The target is the inhibitor cystine knot domain of omega-oxotoxin-Ot1a from Oxyopes takobius.

Target sequence: DWECLPLHSSCDNDCVCCKNHHCHCPYSNVSKLEKWLPEWAKIPDALKRCSCQRNDKDGKINTCDKYK

Starting minibinder sequence: VDKAELKALLARVDREIEAADKNGMSAAEGRELLALLLRYFDLYMAYLMEFVEANGDRARELRKSVRQVRASHQEFLNWLREAIREGGIPPSN

The two are predicted to dock like this:
């Protein structure tokens, strides 16, 4: 049966994470710089992965429709 | 910046984080990864500053983007420190 992904799991979106967590992507805005960089100097793809993290006090919460 | 060292660090960071995501990571393994990431981030930011200065016509715009990368590095490091404090992360299989 379906269960939400545990804390720190890789994710593509908020819906795979549990309600009290959200999918956080630290490197969401790096493409503008990377266009100018040689391929070898681009940020490793493994760093660009997002993970399920605790909702924080800055208002980041799970926005998946299934949790309303 | 020693580009050969930076290339090696980039490849190693890619491998180590992918392995931690796949196989999980103990707190001790996380501390080792943190040390690697700190070395990588130092060299990478130095490289980016050299890159910005070499591109003087666009330096102002590029500096803005470099600051965003620095913030992203800090967010990732903060996440890793939190994961270490909590005992690591489980395998994702």

All structures and binding effects here are predicted by a model, and none is an experimental measurement.

## Candidate 1

Should we expect K7Y/L10T/E18F/I89E to boost binding? Binder Lys7 and Leu10 rest on target Trp40, with Leu10 also reaching Pro44. Binder Glu18 grazes target Ala46, and Ile89 meets target His8.

No, expect a decline, so the start remains the parent sequence. Tyr7 keeps target Trp40, but Thr10 loses it and Glu89 leaves His8. Lost nonpolar contact may contribute, though no single change can be blamed.

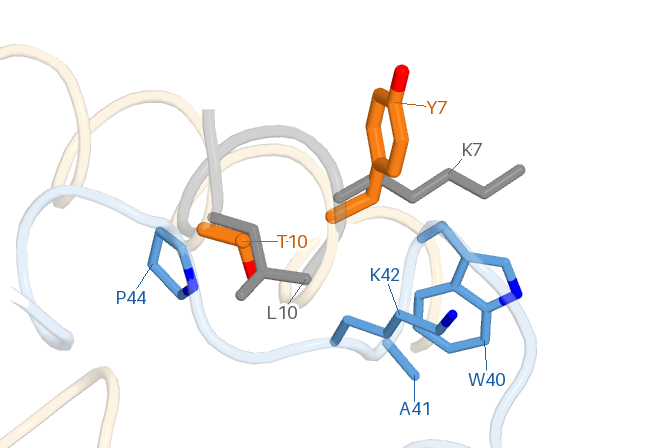
L10T and K7Y near target Trp40 and Pro44, with old side chains gray, new ones orange and target residues blue. Each close-up shows one of several predicted models, with close polar atoms joined by dashes; a bond that most other predictions lack is treated as absent in the text.

## Candidate 2

Would an E18M/F41I/E82W variant lose its grip? Binder Glu18 and Phe41 only brush the target, while Glu82 forms a salt bridge with target Arg54.

No, its predicted grip tightens slightly, and it becomes the parent sequence. Trp82 trades the salt bridge for contact with target His8, while Met18 and Ile41 add no firm contacts. Pairing two aromatic rings may help, but that change is not tested alone.

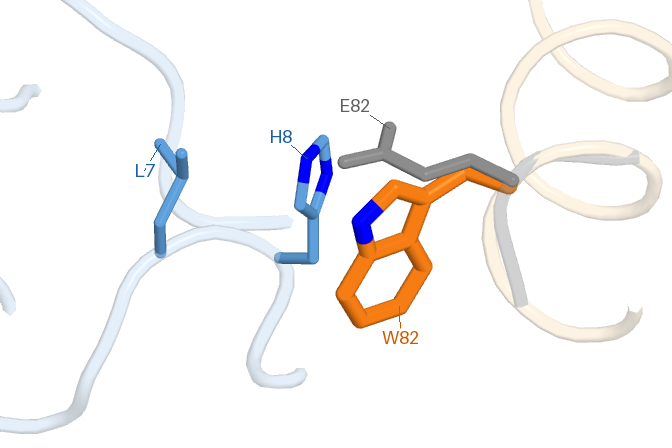
E82W near target Leu7 and His8, with the old binder overlaid on the new pose.

## Candidate 3

Where does Y40L/Y47V/F51R/H73S belong: stronger binder, weaker binder or no change? Binder Tyr40 touches target Leu47, and His73 meets target Tyr27. Binder Tyr47 and Phe51 together cover target Trp36, Leu37, Trp40 and Ala41.

It is predicted to be a far weaker binder and is dropped. The model cannot place it reliably, so its contacts are unknown. Removing four rings and putting a charge beside a hydrophobic patch plausibly undermines the fit.

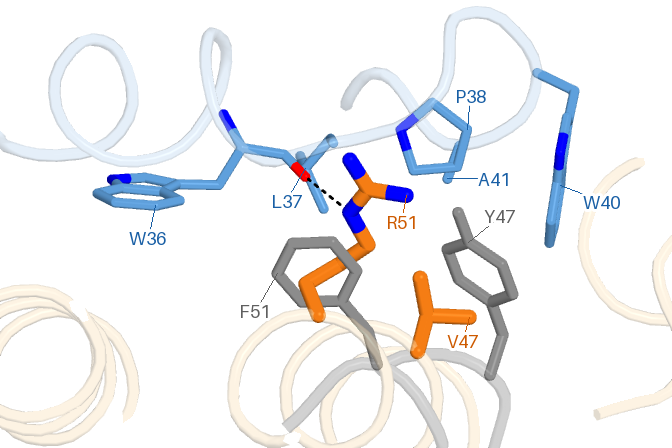
Y47V and F51R with target Trp36, Leu37 and Trp40.

## Candidate 4

Is L10A/Y47W/F76Y harmful or helpful to the complex? Binder Leu10 contacts target Trp40 and Pro44, Tyr47 covers target Trp40 and Ala41, and Phe76 meets target Leu47.

Neither, as predicted binding is about level, and the parent sequence stays. Ala10 nearly loses contact, Trp47 adds target Leu37 and Pro38, and Tyr76 adds target Pro26 and Tyr27. Contacts lost along the binder's third helix may offset these gains.

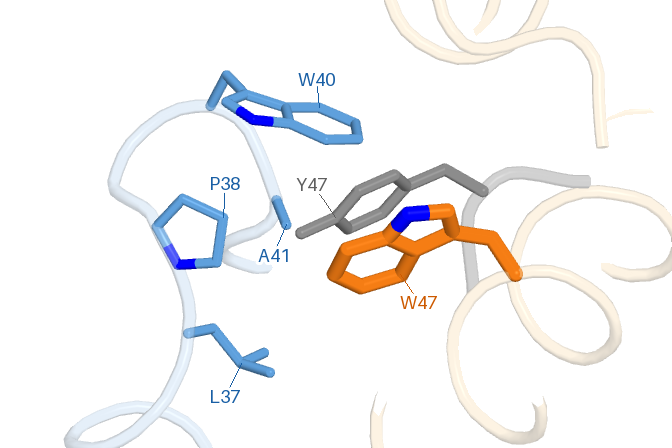
Y47W beside target Leu37, Pro38, Trp40 and Ala41.

## Candidate 5

Would D14E/F76Y disrupt binding? Binder Asp14 touches target Pro44 and hydrogen-bonds to the Ala46 backbone, while Phe76 lies against target Leu47.

No, modelled binding looks undisturbed, though neither change is kept. The longer Glu14 also bonds to the backbone of target Asp45, and Tyr76 reaches target Arg49. Binder Asp21 loses its salt bridge to that arginine, perhaps cancelling any benefit.

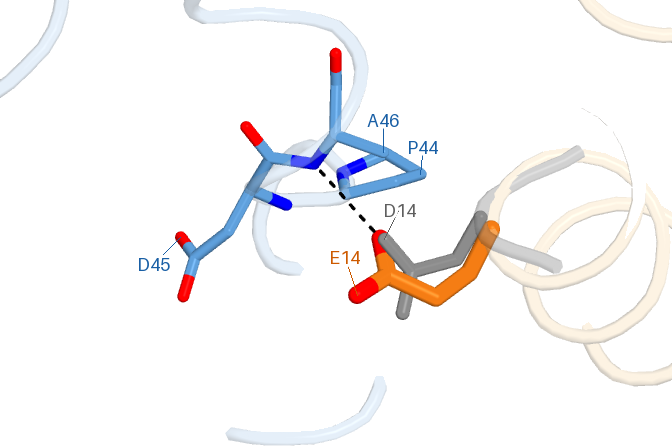
D14E beside target Pro44, Asp45 and Ala46.

## Candidate 6

Should we expect S65G/E75D/F76Y/E86D to strengthen binding? On the binder's third helix, Ser65 meets target Leu33, Glu75 contacts target His24 and Pro26, and Phe76 touches target Leu47. Glu86 has no stable partner.

Yes, a large boost is predicted, and this becomes the parent sequence. Asp86 hydrogen-bonds to target His8 and forms a salt bridge with Arg54, while Tyr76 spans target Pro26, Tyr27 and Leu47. Asp75 keeps the old contacts, and Gly65 only skims target Leu33.

The shorter acid at 86 may position its charge better. F76Y brings no net gain in candidates 4 and 5, so any benefit from it probably depends on the accompanying changes.

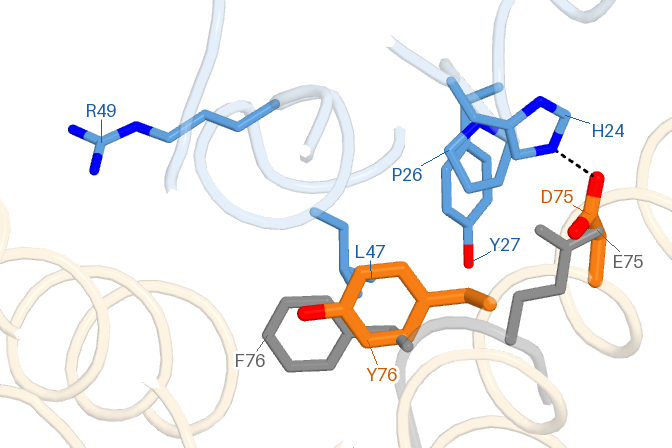
F76Y and E75D near target His24, Pro26, Tyr27 and Leu47.

## Candidate 7

Would D14E/I17V loosen the binder's hold? Its Asp14 contacts target Pro44 and the Ala46 backbone, and its Ile17 rests against target Ala46 and Leu47.

No, the computed hold stays about the same, and the parent sequence is retained. Glu14 adds a hydrogen bond to the backbone of target Asp45, and Val17 keeps both partners. These conservative changes seem to preserve the local fit.

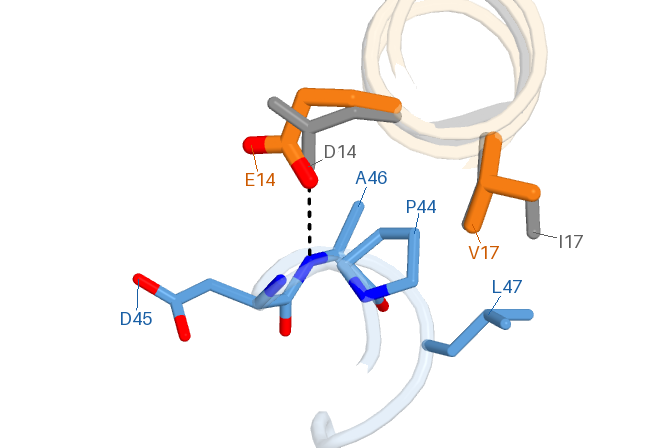
D14E and I17V along target Pro44 to Leu47.

## Candidate 8

Is Y40F/Y44M/R58Y a stronger binder, a weaker one or unchanged? Binder Tyr40 meets target Leu47, and Arg58 meets target Trp36. Binder Tyr44 lies on target Ile43 and hydrogen-bonds to the Ala41 backbone.

It is much weaker in the prediction and is set aside. Phe40 and Tyr58 keep their partners, but Met44 loses the hydrogen bond and makes only glancing contact. Losing either tyrosine could contribute.

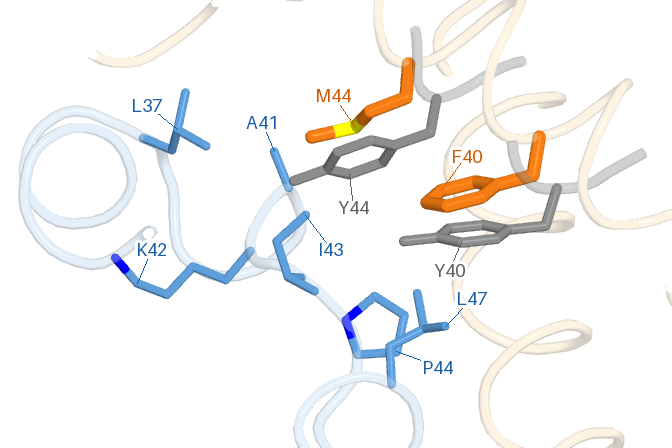
Y44M and Y40F near target Ala41, Ile43 and Leu47.

## Candidate 9

Does D14L/R58N/P90Y help or harm the complex? Binder Asp14 bonds to the backbone of target Ala46. In the binder's loops, Arg58 touches target Trp36, and Pro90 touches target Pro6, His8 and Ser9.

The model suggests it is probably harmful, so it is not kept. Asn58 still meets target Trp36, but Tyr90 retains only Pro6. Leu14 stays on target Pro44 with a side chain that cannot hydrogen-bond, a plausible cost.

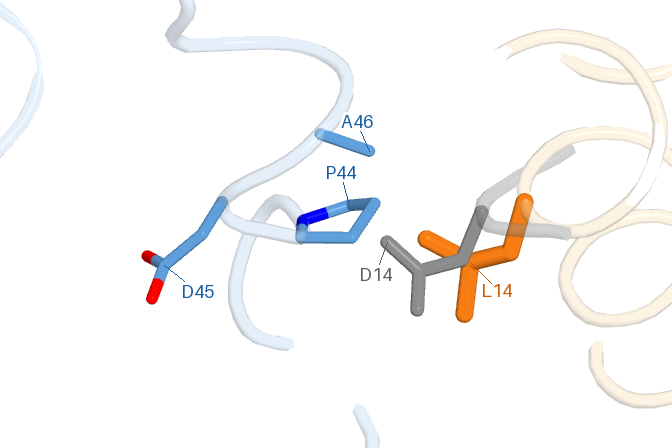
D14L beside target Pro44, Asp45 and Ala46.

## Candidate 10

Would D21Q/V66L/A83L disrupt binding? Binder Asp21 forms a salt bridge with target Arg49, Val66 grazes target Leu33, and Ala83 sits against target His8.

Yes, predicted binding suffers, and the parent sequence stands. Neutral Gln21 bonds to the backbone of target Ala46 but gives up the salt bridge, and both leucines make only faint contact. The missing charge or extra bulk near target His8 may be responsible.

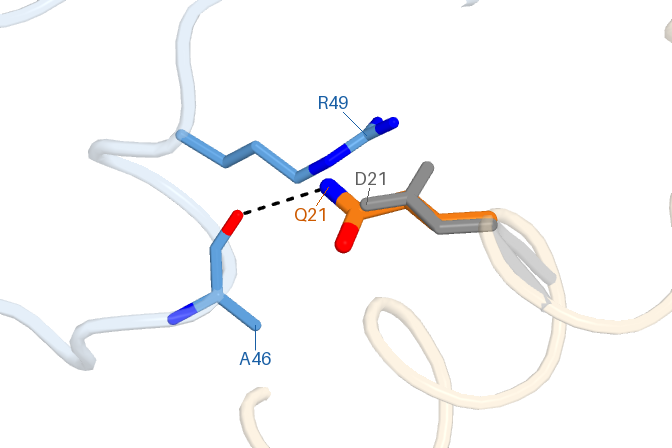
D21Q near target Ala46 and Arg49, with the old binder overlaid on the new pose.

## Candidate 11

Is K7F/Y44F/Q68L/Y76W likely to boost binding? Binder Lys7 meets target Trp40, Tyr44 bonds to the target Ala41 backbone, and Gln68 brushes target Asn29. Tyr76 covers target Pro26, Tyr27 and Leu47.

No, expect a steep decline, and the changes are discarded. Phe7 keeps its partner, Leu68 stays marginal, and Trp76 gains target Arg49 and a bond to the Leu47 backbone. Phe44, however, lacks the hydroxyl that bonds to target Ala41. Together with candidate 8, this suggests that bond matters.

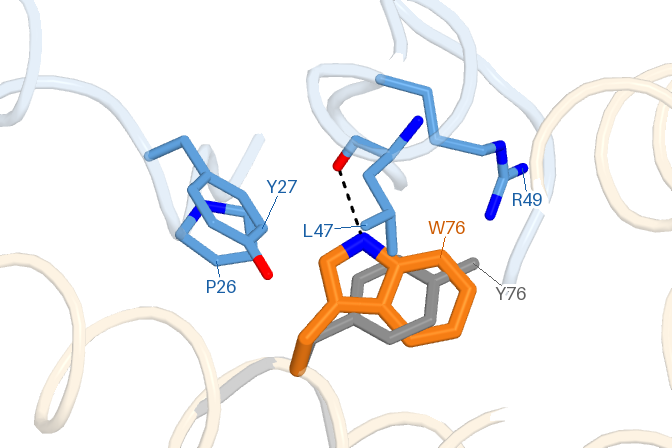
Y76W among target Pro26, Tyr27, Leu47 and Arg49.

## Candidate 12

Would a D14E/Y40F variant lose grip? Binder Asp14 contacts target Pro44 and the Ala46 backbone, and Tyr40 rests on target Leu47.

Yes, its modelled grip loosens, and it is not adopted. Phe40 still touches target Leu47, while Glu14 makes no backbone bond here. Since D14E is tolerated in candidates 5 and 7, suspicion falls on losing the Tyr40 hydroxyl, although the contacts show no direct role for it.

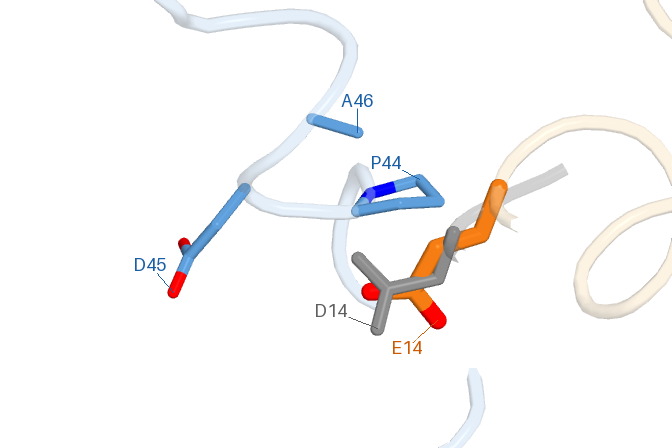
D14E near target Pro44, Asp45 and Ala46.

## Candidate 13

Which bin fits D21E/L34K/W79I/P90F: stronger, weaker or no change? Binder Asp21 pairs with target Arg49, and Leu34 has no lasting contact. Trp79 hydrogen-bonds to target His8 and Ser51, and Pro90 touches target Pro6, His8 and Ser9.

Essentially no change is predicted, so the parent sequence stays. Glu21 bonds to target Ser10, Ile79 meets target His24, Pro26 and Gln53, and Phe90 covers target Pro6 to His8. Lys34 remains unengaged. The new contacts apparently compensate for those lost.

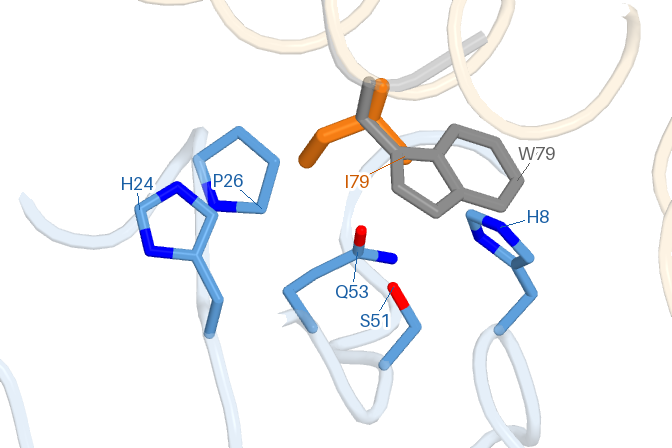
W79I among target His8, His24, Pro26, Ser51 and Gln53.

## Candidate 14

Is G65M/S72A/Y76F helpful or harmful? Binder Gly65 skims target Leu33, Ser72 hydrogen-bonds to the target Pro26 backbone, and Tyr76 spans target Pro26, Tyr27 and Leu47.

It is computed to be harmful and is dropped. Met65 gains target Lys32 and Leu33. Ala72 loses the Pro26 bond, though its backbone bonds to target Tyr27, and Phe76 leaves target Pro26 and Tyr27 for Arg49. One or both missing hydroxyls may help seat this helix.

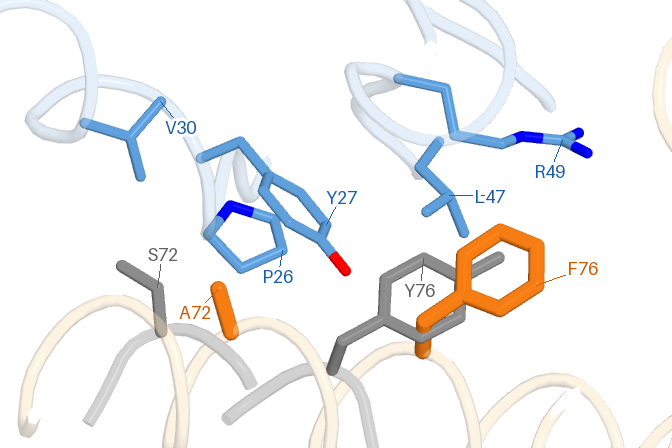
Y76F and S72A near target Pro26, Tyr27, Leu47 and Arg49.

## Candidate 15

Would Y40I/Y76R disturb binding? Both binder tyrosines touch target Leu47, and Tyr76 also covers target Pro26 and Tyr27.

Yes, severe disruption is predicted, and the parent sequence remains. Ile40 has no stable contact, Arg76 keeps only target Pro26 and Tyr27, and binder Asp21 loses its salt bridge. Uncovering target Leu47 and adding positive charge near Arg49 are both plausible causes.

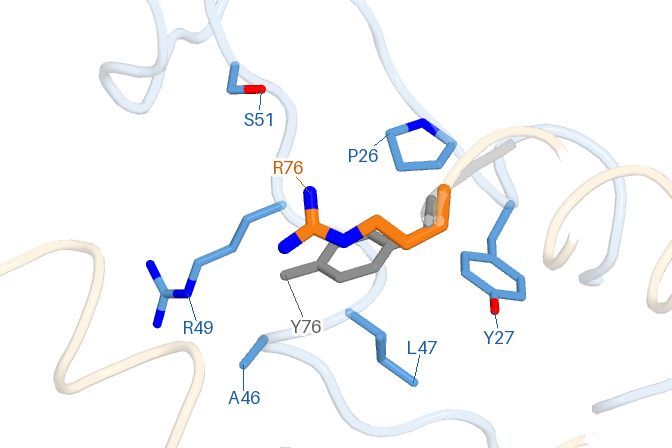
Y76R among target Pro26, Tyr27, Leu47 and Arg49.

## Candidate 16

Should we expect a boost from L10A/D14E? Binder Leu10 touches target Trp40 and Pro44, while Asp14 contacts target Pro44 and the Ala46 backbone.

Yes, a slight boost is predicted, and both changes enter the parent sequence. Ala10 only grazes target Pro44, which binder Tyr40 now reaches. Glu14 keeps the backbone bond and also lies against target Ala46. The small alanine may leave its neighbours room to settle.

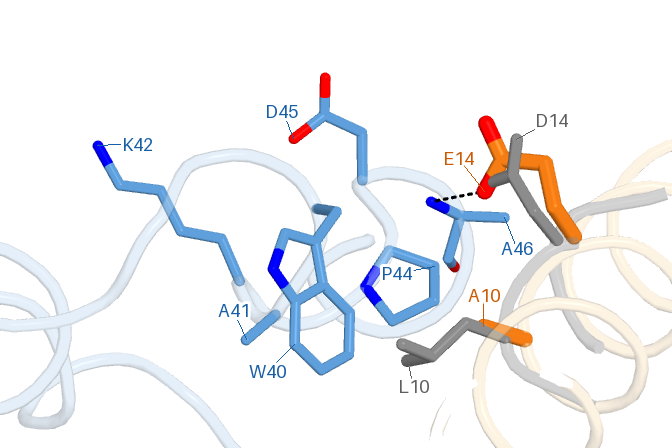
D14E and L10A near target Trp40, Pro44 and Ala46.

## Candidate 17

Would Y40F/S72I/A83N weaken the grip? Binder Tyr40 covers target Pro44 and Leu47, Ser72 bonds to the target Pro26 backbone, and Ala83 meets target His8.

Yes, the predicted grip loosens greatly, and the candidate is rejected. Phe40 keeps its partners, Ile72 touches more of the target but loses the hydrogen bond, and Asn83 leaves target His8. Binder Glu14 and Asp21 also lose their polar links, which the added hydrophobic contact apparently cannot replace.

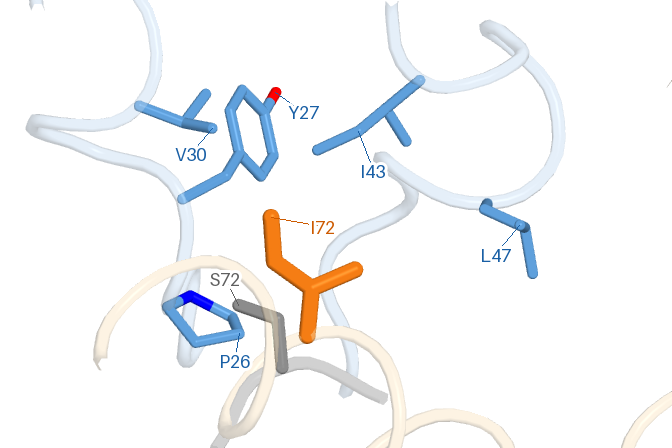
S72I near target Pro26, Tyr27, Val30 and Leu47, with the old binder overlaid on the new pose.

## What the target wants

The best design is candidate 16, predicted to bind far better than the start. It carries L10A/D14E/E18M/F41I/S65G/E75D/F76Y/E82W/E86D.

Final sequence: VDKAELKALAARVEREIMAADKNGMSAAEGRELLALLLRYIDLYMAYLMEFVEANGDRARELRKGVRQVRASHQDYLNWLRWAIRDGGIPPSN

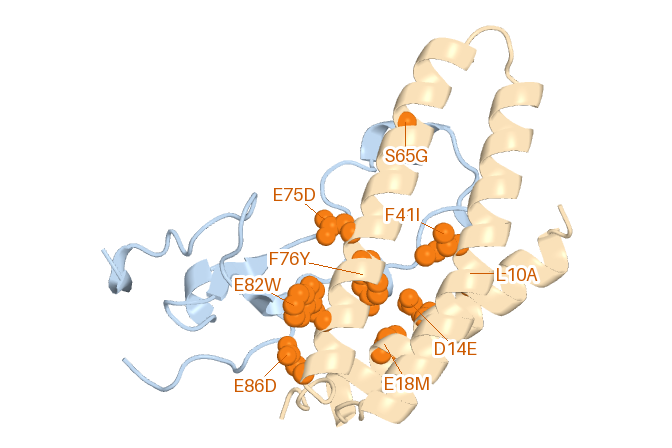
The final complex, with the target pale blue, the binder pale orange and side chains that differ from the start as orange spheres.

The predictions favor aromatic cover for the target's hydrophobic surface. Binder Tyr47 and Phe51 lie over target Trp36, Leu37 and Trp40, while binder Tyr40 and Tyr76 meet target Leu47. They also favor side chains that hydrogen-bond to the target backbone: an acid at binder position 14, tyrosine at 44 and serine at 72. Binder Asp21, Asp75 and Asp86 suit target Arg49, His24 and the His8 and Arg54 pair respectively, and a small residue at 83 fits beside target His8.

Binder positions 10, 17 and 79 accept smaller side chains in some combinations. Because every candidate carries several changes, advice on any one position is an inference. Even so, the predictions argue against replacing Tyr40 or Tyr44, even with phenylalanine, and against removing the acids at 14 and 21 or the hydroxyl at 72. They also disfavor enlarging Ala83 or putting arginine in place of the rings at 51 and 76.